Design review of a nanobody against a UPF0236 family transposase-like protein

The target is a UPF0236 family transposase-like protein from Coriobacteriia, possibly a single domain of it: MVAAAMRKIAAGVLRRCIERFDAELVGNMPRGWSVHERAVRTLVTLVGGIAFVRTVFRDEFGRRRALADELLGIPPRARVSPGRS

The starting binder is a 122-residue nanobody: QVQLQESGGGSVQPGGSLTLSCAASGYGFTMLSAGWFRQAPGKENEGVAAIWVKIGYTTYADSVKGRFTISRDNAKDTVYLRMNSLKPEDTAIYYCASNFRRRGTDISGHYWGQGTQVTVSS

The two are predicted to dock like this:
Amino acid sequence: MVAAAMRKIAAGVLRRCIERFDAELVGNMPRGWSVHERAVRTLVTLVGGIAFVRTVFRDEFGRRRALADELLGIPPRARVSPGRS
Amino acid sequence: QVQLQESGGGSVQPGGSLTLSCAASGYGFTMLSAGWFRQAPGKENEGVAAIWVKIGYTTYADSVKGRFTISRDNAKDTVYLRMNSLKPEDTAIYYCASNFRRRGTDISGHYWGQGTQVTVSS
Repeated sequence: MVAAAMRKIAAGVLRRCIERFDAELVGNMPRGWSVHERAVRTLVTLVGGIAFVRTVFRDEFGRRRALADELLGIPPRARVSPGRS
Repeated sequence: QVQLQESGGGSVQPGGSLTLSCAASGYGFTMLSAGWFRQAPGKENEGVAAIWVKIGYTTYADSVKGRFTISRDNAKDTVYLRMNSLKPEDTAIYYCASNFRRRGTDISGHYWGQGTQVTVSS
């Protein structure tokens, strides 16, 4: 009971920290960068499963980057082609 | 109110090196990010490198990766572009652009320098 409640609190803090970090990346982005989309990422962590919204950027070279994931060391998901199951 | 001044341009032979500087002047602003752009004769302006100041994250055009390094002096509002193994294709006017936030506000804006010429003669 107490341990489960502590894990739920910690997961909420972790999610908010990640989302705040992402917001700072957006606000600080250099010229030529833009927001492509905002997308949910889910992870299994030591404090449980979390879901957070972060930004997929388009850099000045046209490349799509989930920059928060890259900087936090979160591996990319397996590639999934549109229209396939 | 923020002014950017590039320096360090010049002529070098292929394989040579140059370091460009972009010095910001003004008060009451915080540099959030910076980037270098270039325009060769008859070509569109293109990005070369960028840096997020607070976290030190850097990006590069594929054509300059491994040869160019963007950096910043934490004690100064100065951004550098160290260019090694220069090629004739690197000949261009190089521009610094920076994103600044007015201290104590959420207001930010992008500023450009006047450019500095880099010529790599073959």

The site centres on the target's Met29–Trp33 loop and the helix before it, with a second patch from Glu60 to Leu71. All three binder CDRs reach it, as do several framework residues. Numbering is sequential along each chain and follows no antibody scheme. Nothing here is measured experimentally; structures and binding effects are computational predictions. Each round starts from the best design so far, called the parent.

Round 1 makes Tyr57Arg in CDR2, where the tyrosine lies against target Leu67 and Leu71 and hydrogen-bonds to Arg65. Predicted affinity is much lower, and the variant cannot be placed reliably on the target. Arginine probably covers the leucines poorly while bringing a positive charge close to Arg65.

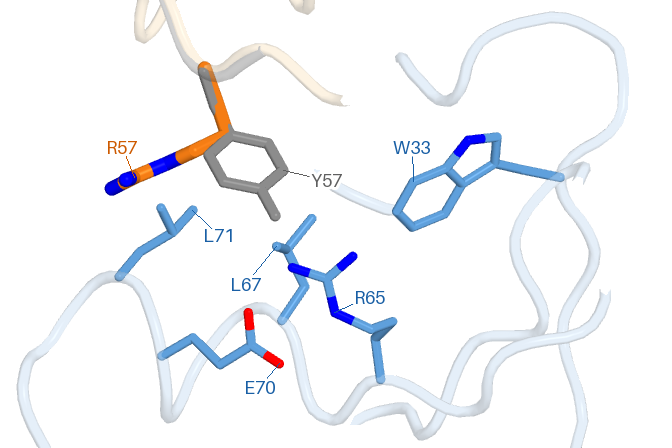
Tyr57Arg overlaid on the parent's pose near target Arg65, Leu67 and Leu71, with the old side chain gray, the new one orange and target residues blue. The close-ups each come from a single predicted structure, whose polar contacts are dashed; some don't hold up in repeat predictions, and the text doesn't count them.

Round 2 tries Ser33Tyr in CDR1. The serine hydrogen-bonds to the backbone of target Asn28 and Met29 and touches Pro30. The substitution is expected to reduce affinity sharply. No dependable binding pose emerges, perhaps because a ring cannot fit so close to the target's main chain.

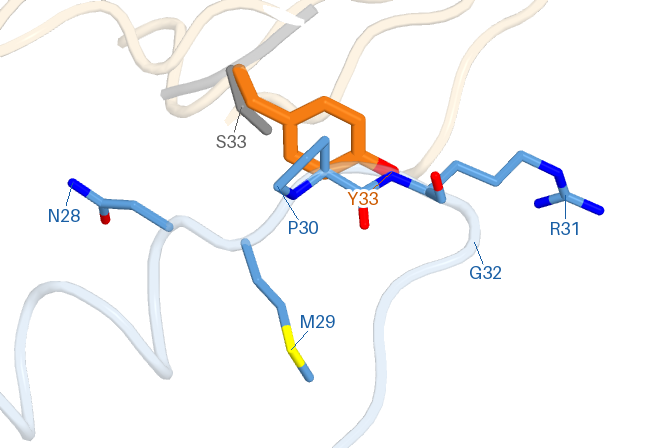
Ser33Tyr overlaid on the parent's pose beside target Asn28 through Gly32.

Round 3 replaces the same backbone-binding serine with a short acidic residue, Ser33Asp. Predicted affinity falls steeply, and the binder's placement is uncertain. A carboxylate cannot donate a hydrogen bond as a hydroxyl can, and its charge is likely to be unwelcome near backbone carbonyls.

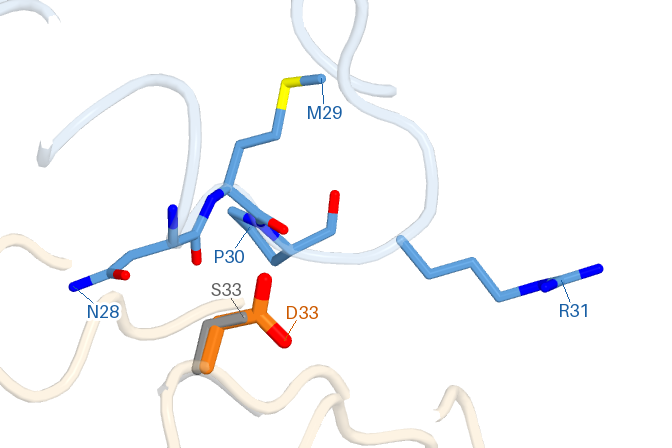
Ser33Asp superimposed on the parent's pose, with target Asn28 through Arg31.

Round 4 puts a small hydrophobic residue at that contact with the target loop, Ser33Val. Affinity is again predicted to be far lower, with no convincing pose. Taken together, the three replacements suggest that this position needs both small size and a hydroxyl.

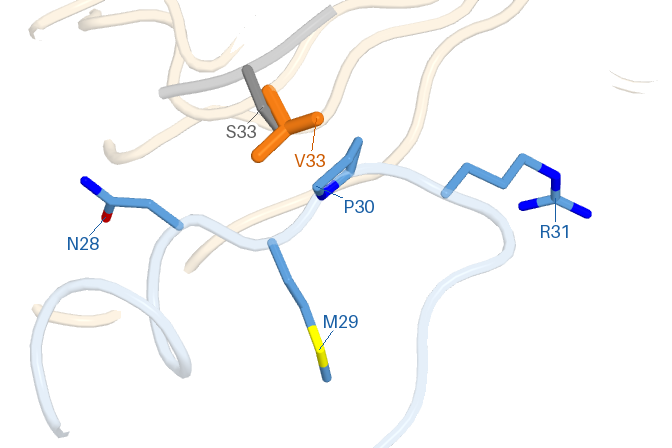
Ser33Val laid onto the parent's pose next to target Asn28, Met29 and Pro30.

Round 5 makes Asn99Lys in CDR3, where the asparagine hydrogen-bonds to the backbone of target Met29. This is expected to enhance affinity, and the variant becomes the parent. The lysine bonds instead to the backbone of target Gly27, while binder Ser33 loses its bond to Met29 in this model. Gly27 lies near the end of a helix, where exposed carbonyls plausibly suit a long, positively charged donor.

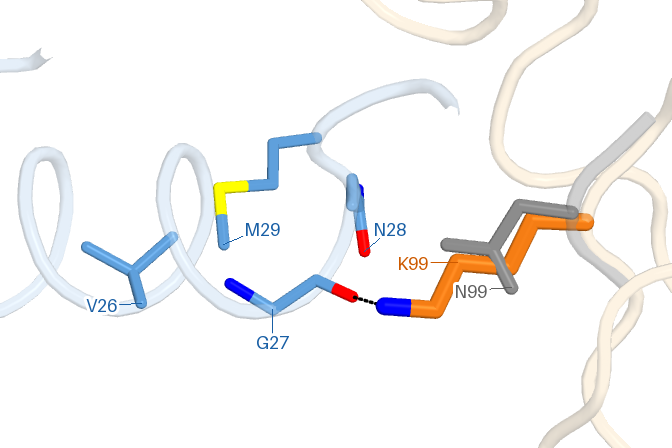
Asn99Lys beside target Val26, Gly27, Asn28 and Met29.

Round 6 combines Lys54Arg/His110Tyr. In CDR2, Lys54 rests on target Glu24 and forms a salt bridge with it; in CDR3, His110 lies against target Arg31. Predicted affinity is higher, and both substitutions are carried forward. Arg54 preserves the Glu24 interactions, while Tyr110 keeps Arg31, reaches target Pro30 and hydrogen-bonds to the Met29 backbone. Fuller coverage of the loop may explain the gain, although neither substitution is tested alone.

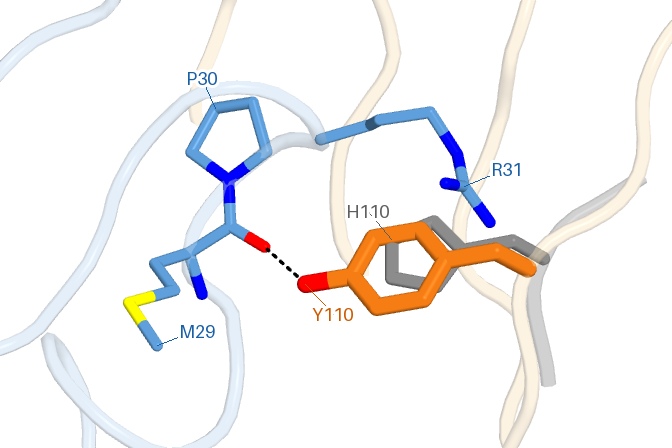
His110Tyr with target Met29, Pro30 and Arg31.

Round 7 tests Trp52Phe in CDR2. The tryptophan touches target Leu25, Asn28, Met29, Pro30, Trp33 and Leu67, and hydrogen-bonds to the Leu25 backbone. The smaller ring is expected to enhance affinity and joins the parent. Phe52 gives up the hydrogen bond but keeps the same neighbours. Nearby, binder Ile55 now meets target Leu71, and binder Tyr57 gains contact with target Trp33 and a hydrogen bond to Glu70. A compact, nonpolar ring may let CDR2 settle more closely.

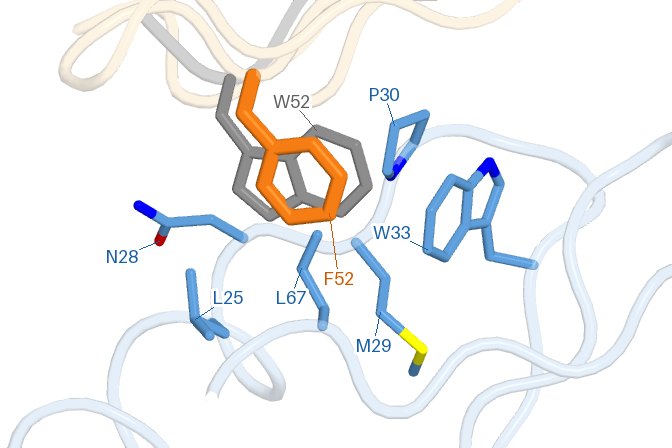
Trp52Phe among target Leu25, Asn28, Met29, Pro30, Trp33 and Leu67.

Round 8 pairs Ala50Tyr/Tyr57Phe in CDR2. Ala50 touches target Pro30, while Tyr57 covers target Trp33, Leu67 and Leu71 and hydrogen-bonds to Arg65 and Glu70. The pair has much lower predicted affinity and no trustworthy pose. Crowding at position 50, loss of the hydroxyl at 57, or both could be responsible.

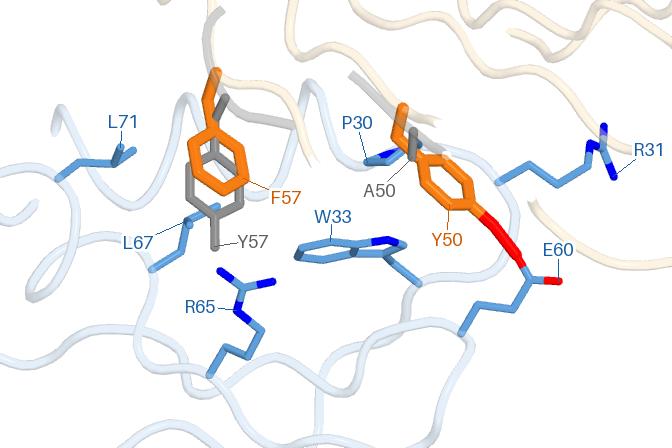
Ala50Tyr/Tyr57Phe with target Pro30, Trp33, Arg65, Leu67 and Leu71.

Round 9 makes Lys99Ser, shortening the side chain that bonds to the backbone of target Gly27. A large drop in affinity is predicted, and the complex is poorly defined. Serine can donate a hydrogen bond, but it is probably too short to reach the backbone as lysine and asparagine do.

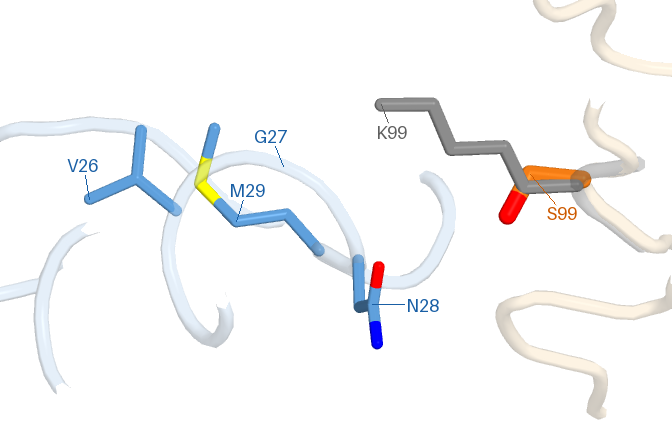
Lys99Ser overlaid on the parent's pose near target Val26 through Met29.

Round 10 tries Phe52Tyr, adding a hydroxyl to the ring that sits among target Leu25, Pro30, Trp33 and their neighbours. This is expected to reduce affinity greatly. Tyr52 keeps the ring contacts and hydrogen-bonds to the Leu25 backbone, but binder Ile55 loses target Leu71. Both rings that make this bond fare worse than phenylalanine, suggesting that accommodating them costs more than the bond returns.

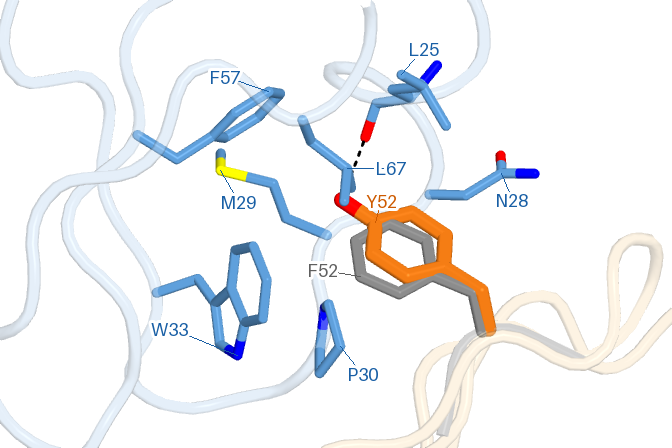
Phe52Tyr surrounded by target Leu25, Met29, Pro30, Trp33 and Leu67.

Round 11 introduces Phe100Leu/Arg103Pro at CDR3 positions that make no consistent contact with the target. Predicted affinity is essentially unchanged, so the parent stays. Neither new residue engages the target, which probably explains the tolerance. Binder Lys65 comes near the like-charged target Arg63, with no evident net cost.

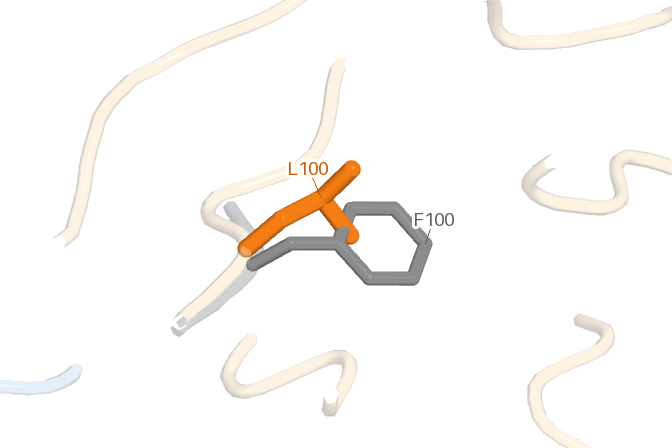
Phe100Leu, with no target residue near enough to draw.

Round 12 makes Ala34Glu in CDR1, where the alanine only grazes target Pro30. The variant's predicted affinity is far lower. Glu34 finds no stable partner on the target, and binder Ile55 and Tyr57 lose target Leu71 and Trp33, respectively. The effect may be indirect, with a larger, charged side chain disturbing the nanobody's own packing beneath its loops.

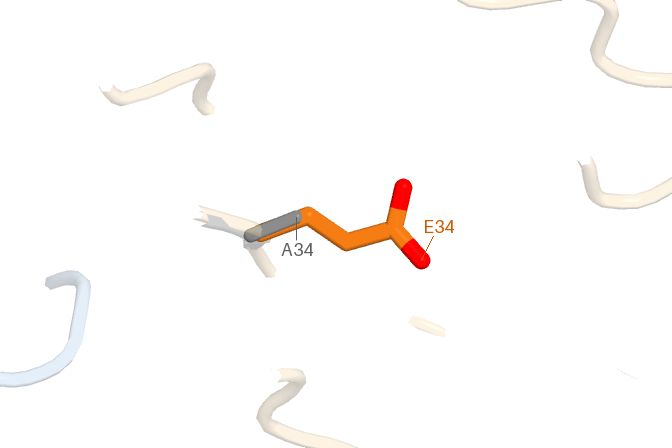
Ala34Glu, with no target residue within drawing distance.

Round 13 tests Ala50His at the methyl group that touches target Pro30. The substitution is expected to reduce affinity substantially. His50 keeps Pro30 and hydrogen-bonds to target Glu60 and the Arg31 backbone, and binder Arg54 gains packing against target Glu24. However, the binder loses the Ser33 bond to target Met29, which is present again in this parent, along with the Ile55 contact to Leu71 and the Tyr57 contact to Trp33. The added bulk seems to win local bonds at the expense of the wider fit.

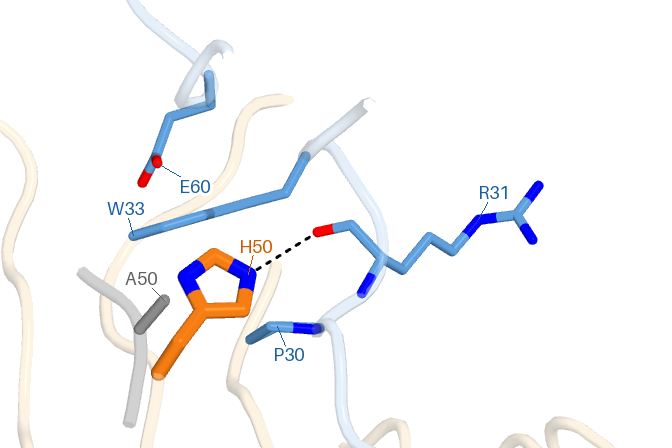
Ala50His beside target Pro30, Arg31, Trp33 and Glu60.

Round 14 combines Ser33Val/Ile55Thr. The serine bonds to the backbone of target Asn28 and Met29 and touches Pro30, and the isoleucine in CDR2 rests on target Leu71. Predicted affinity is much lower, with no reliable placement. Ser33Val alone behaves similarly in round 4 and could account for this, leaving the effect of threonine unknown.

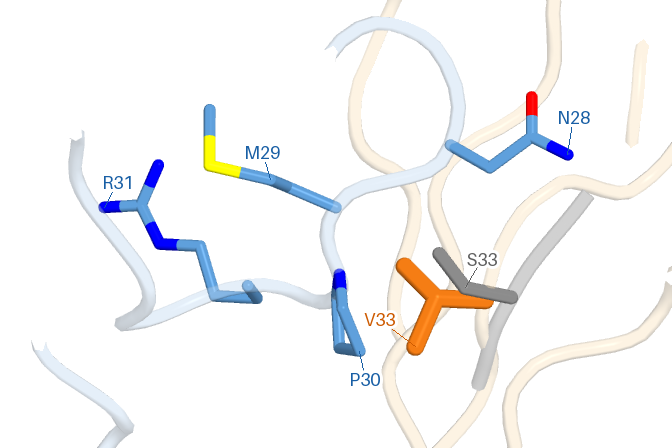
Ser33Val superimposed on the parent's pose beside target Asn28 through Arg31.

Round 15 makes Ile55Phe, enlarging the side chain that meets target Leu71. Affinity is predicted to stay about the same, and the parent is kept. Phe55 lies against target Phe21, Leu25 and Asn28 instead, apparently trading one patch for another of similar value.

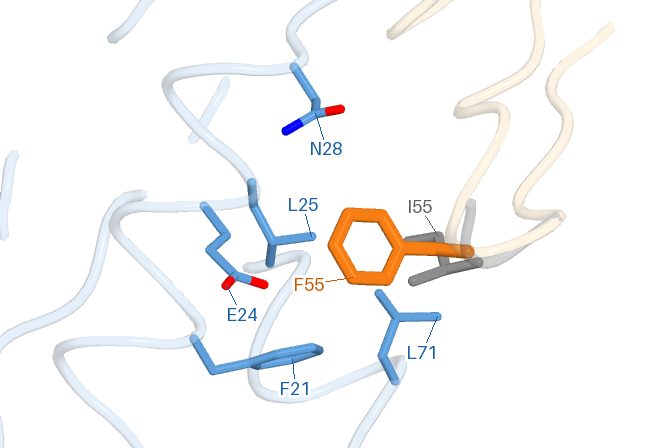
Ile55Phe with target Phe21, Glu24, Leu25, Asn28 and Leu71.

Round 16 tries Ala50Gln at the contact with target Pro30. Predicted affinity is lower, though the loss is smaller than with histidine. Gln50 touches target Pro30 and Glu60 and bonds to the Arg31 backbone, but binder Ile55 leaves target Leu71 and binder Lys65 approaches target Arg63. Size is again the likely problem, perhaps eased by glutamine's flexibility.

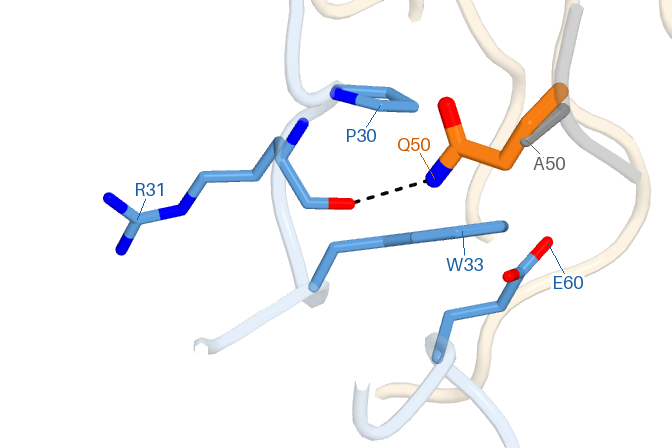
Ala50Gln near target Pro30, Arg31, Trp33 and Glu60.

Round 17 makes Lys99Leu, placing a hydrophobic residue where the lysine bonds to the backbone of target Gly27. This is expected to reduce affinity markedly. The binder adopts a different pose, with Leu99 against target Leu14. Leucine's side chain cannot hydrogen-bond, so the shift suggests that a polar anchor here helps set the binder's orientation.

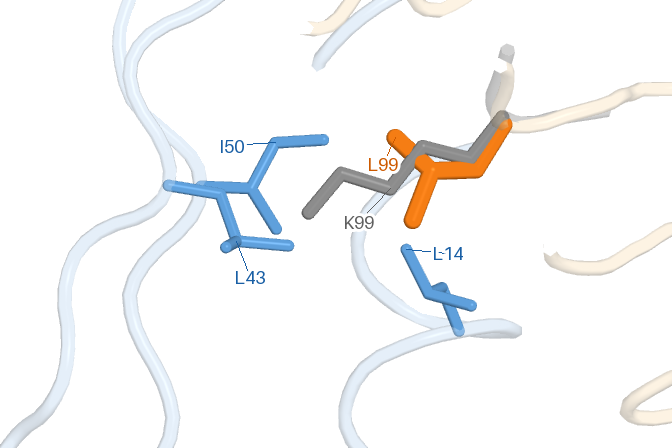
Lys99Leu, with the parent laid onto the new pose near target Leu14, Leu43 and Ile50.

Round 18 pairs Thr59Phe/Tyr110Leu. Thr59 in CDR2 touches target Trp33 and hydrogen-bonds to Glu60, while Tyr110 bonds to the target's Met29 backbone and covers Pro30 and Arg31. Predicted affinity drops far below the parent's, and no pose is well supported. Both substitutions remove a hydroxyl and change shape, so either could be the cause.

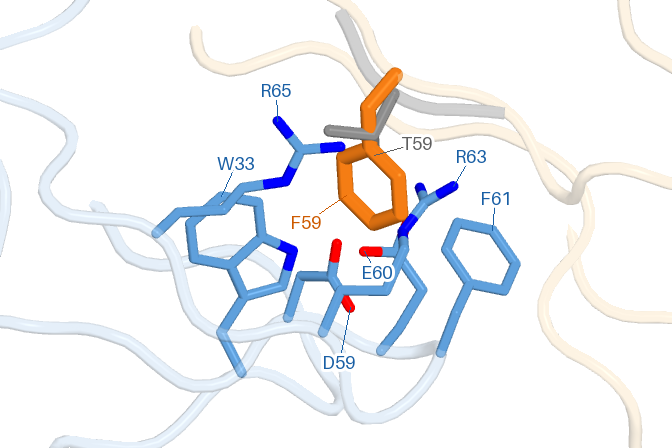
Thr59Phe overlaid on the parent's pose near target Trp33, Glu60, Phe61 and Arg65.

The best design is the one from round 7, carrying Trp52Phe/Lys54Arg/Asn99Lys/His110Tyr. Its predicted affinity is far higher than the starting binder's, and its interface is modelled with moderate confidence. Its sequence is: QVQLQESGGGSVQPGGSLTLSCAASGYGFTMLSAGWFRQAPGKENEGVAAIFVRIGYTTYADSVKGRFTISRDNAKDTVYLRMNSLKPEDTAIYYCASKFRRRGTDISGYYWGQGTQVTVSS

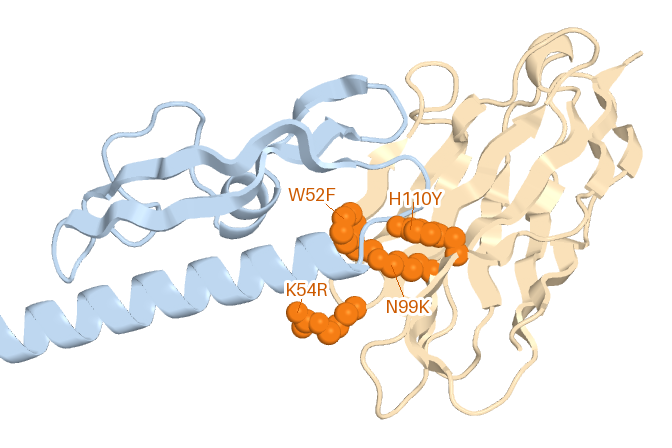
The final complex, with the target pale blue, the binder pale orange and side chains that differ from the start as orange spheres.

The predictions favor a binder that fits closely around the target's Pro30 loop and hydrogen-bonds to the exposed backbone from Gly27 to Met29. On the binder, that means a small hydroxyl-bearing serine at 33, a long donor such as lysine at 99, a nonpolar phenylalanine ring at 52 and a residue as small as alanine at 50. Tyrosine suits the mixed hydrophobic and polar surface facing position 57. Tyr110 over the loop and Arg54 opposite target Glu24 are supported as a pair. In the framework, Phe37 and Trp112 meet target Arg31 and Asp62 pairs with target Arg63, though these positions are untested.

Binder position 55 accepts either isoleucine or phenylalanine, and positions 100 and 103 tolerate the one pair of substitutions tried. The predictions disfavor replacing Ser33, adding bulk at 50, a short or hydrophobic residue at 99, tyrosine at 52, glutamate at 34 and arginine at 57. They also warn against gaining a hydrogen bond at the cost of the surrounding packing.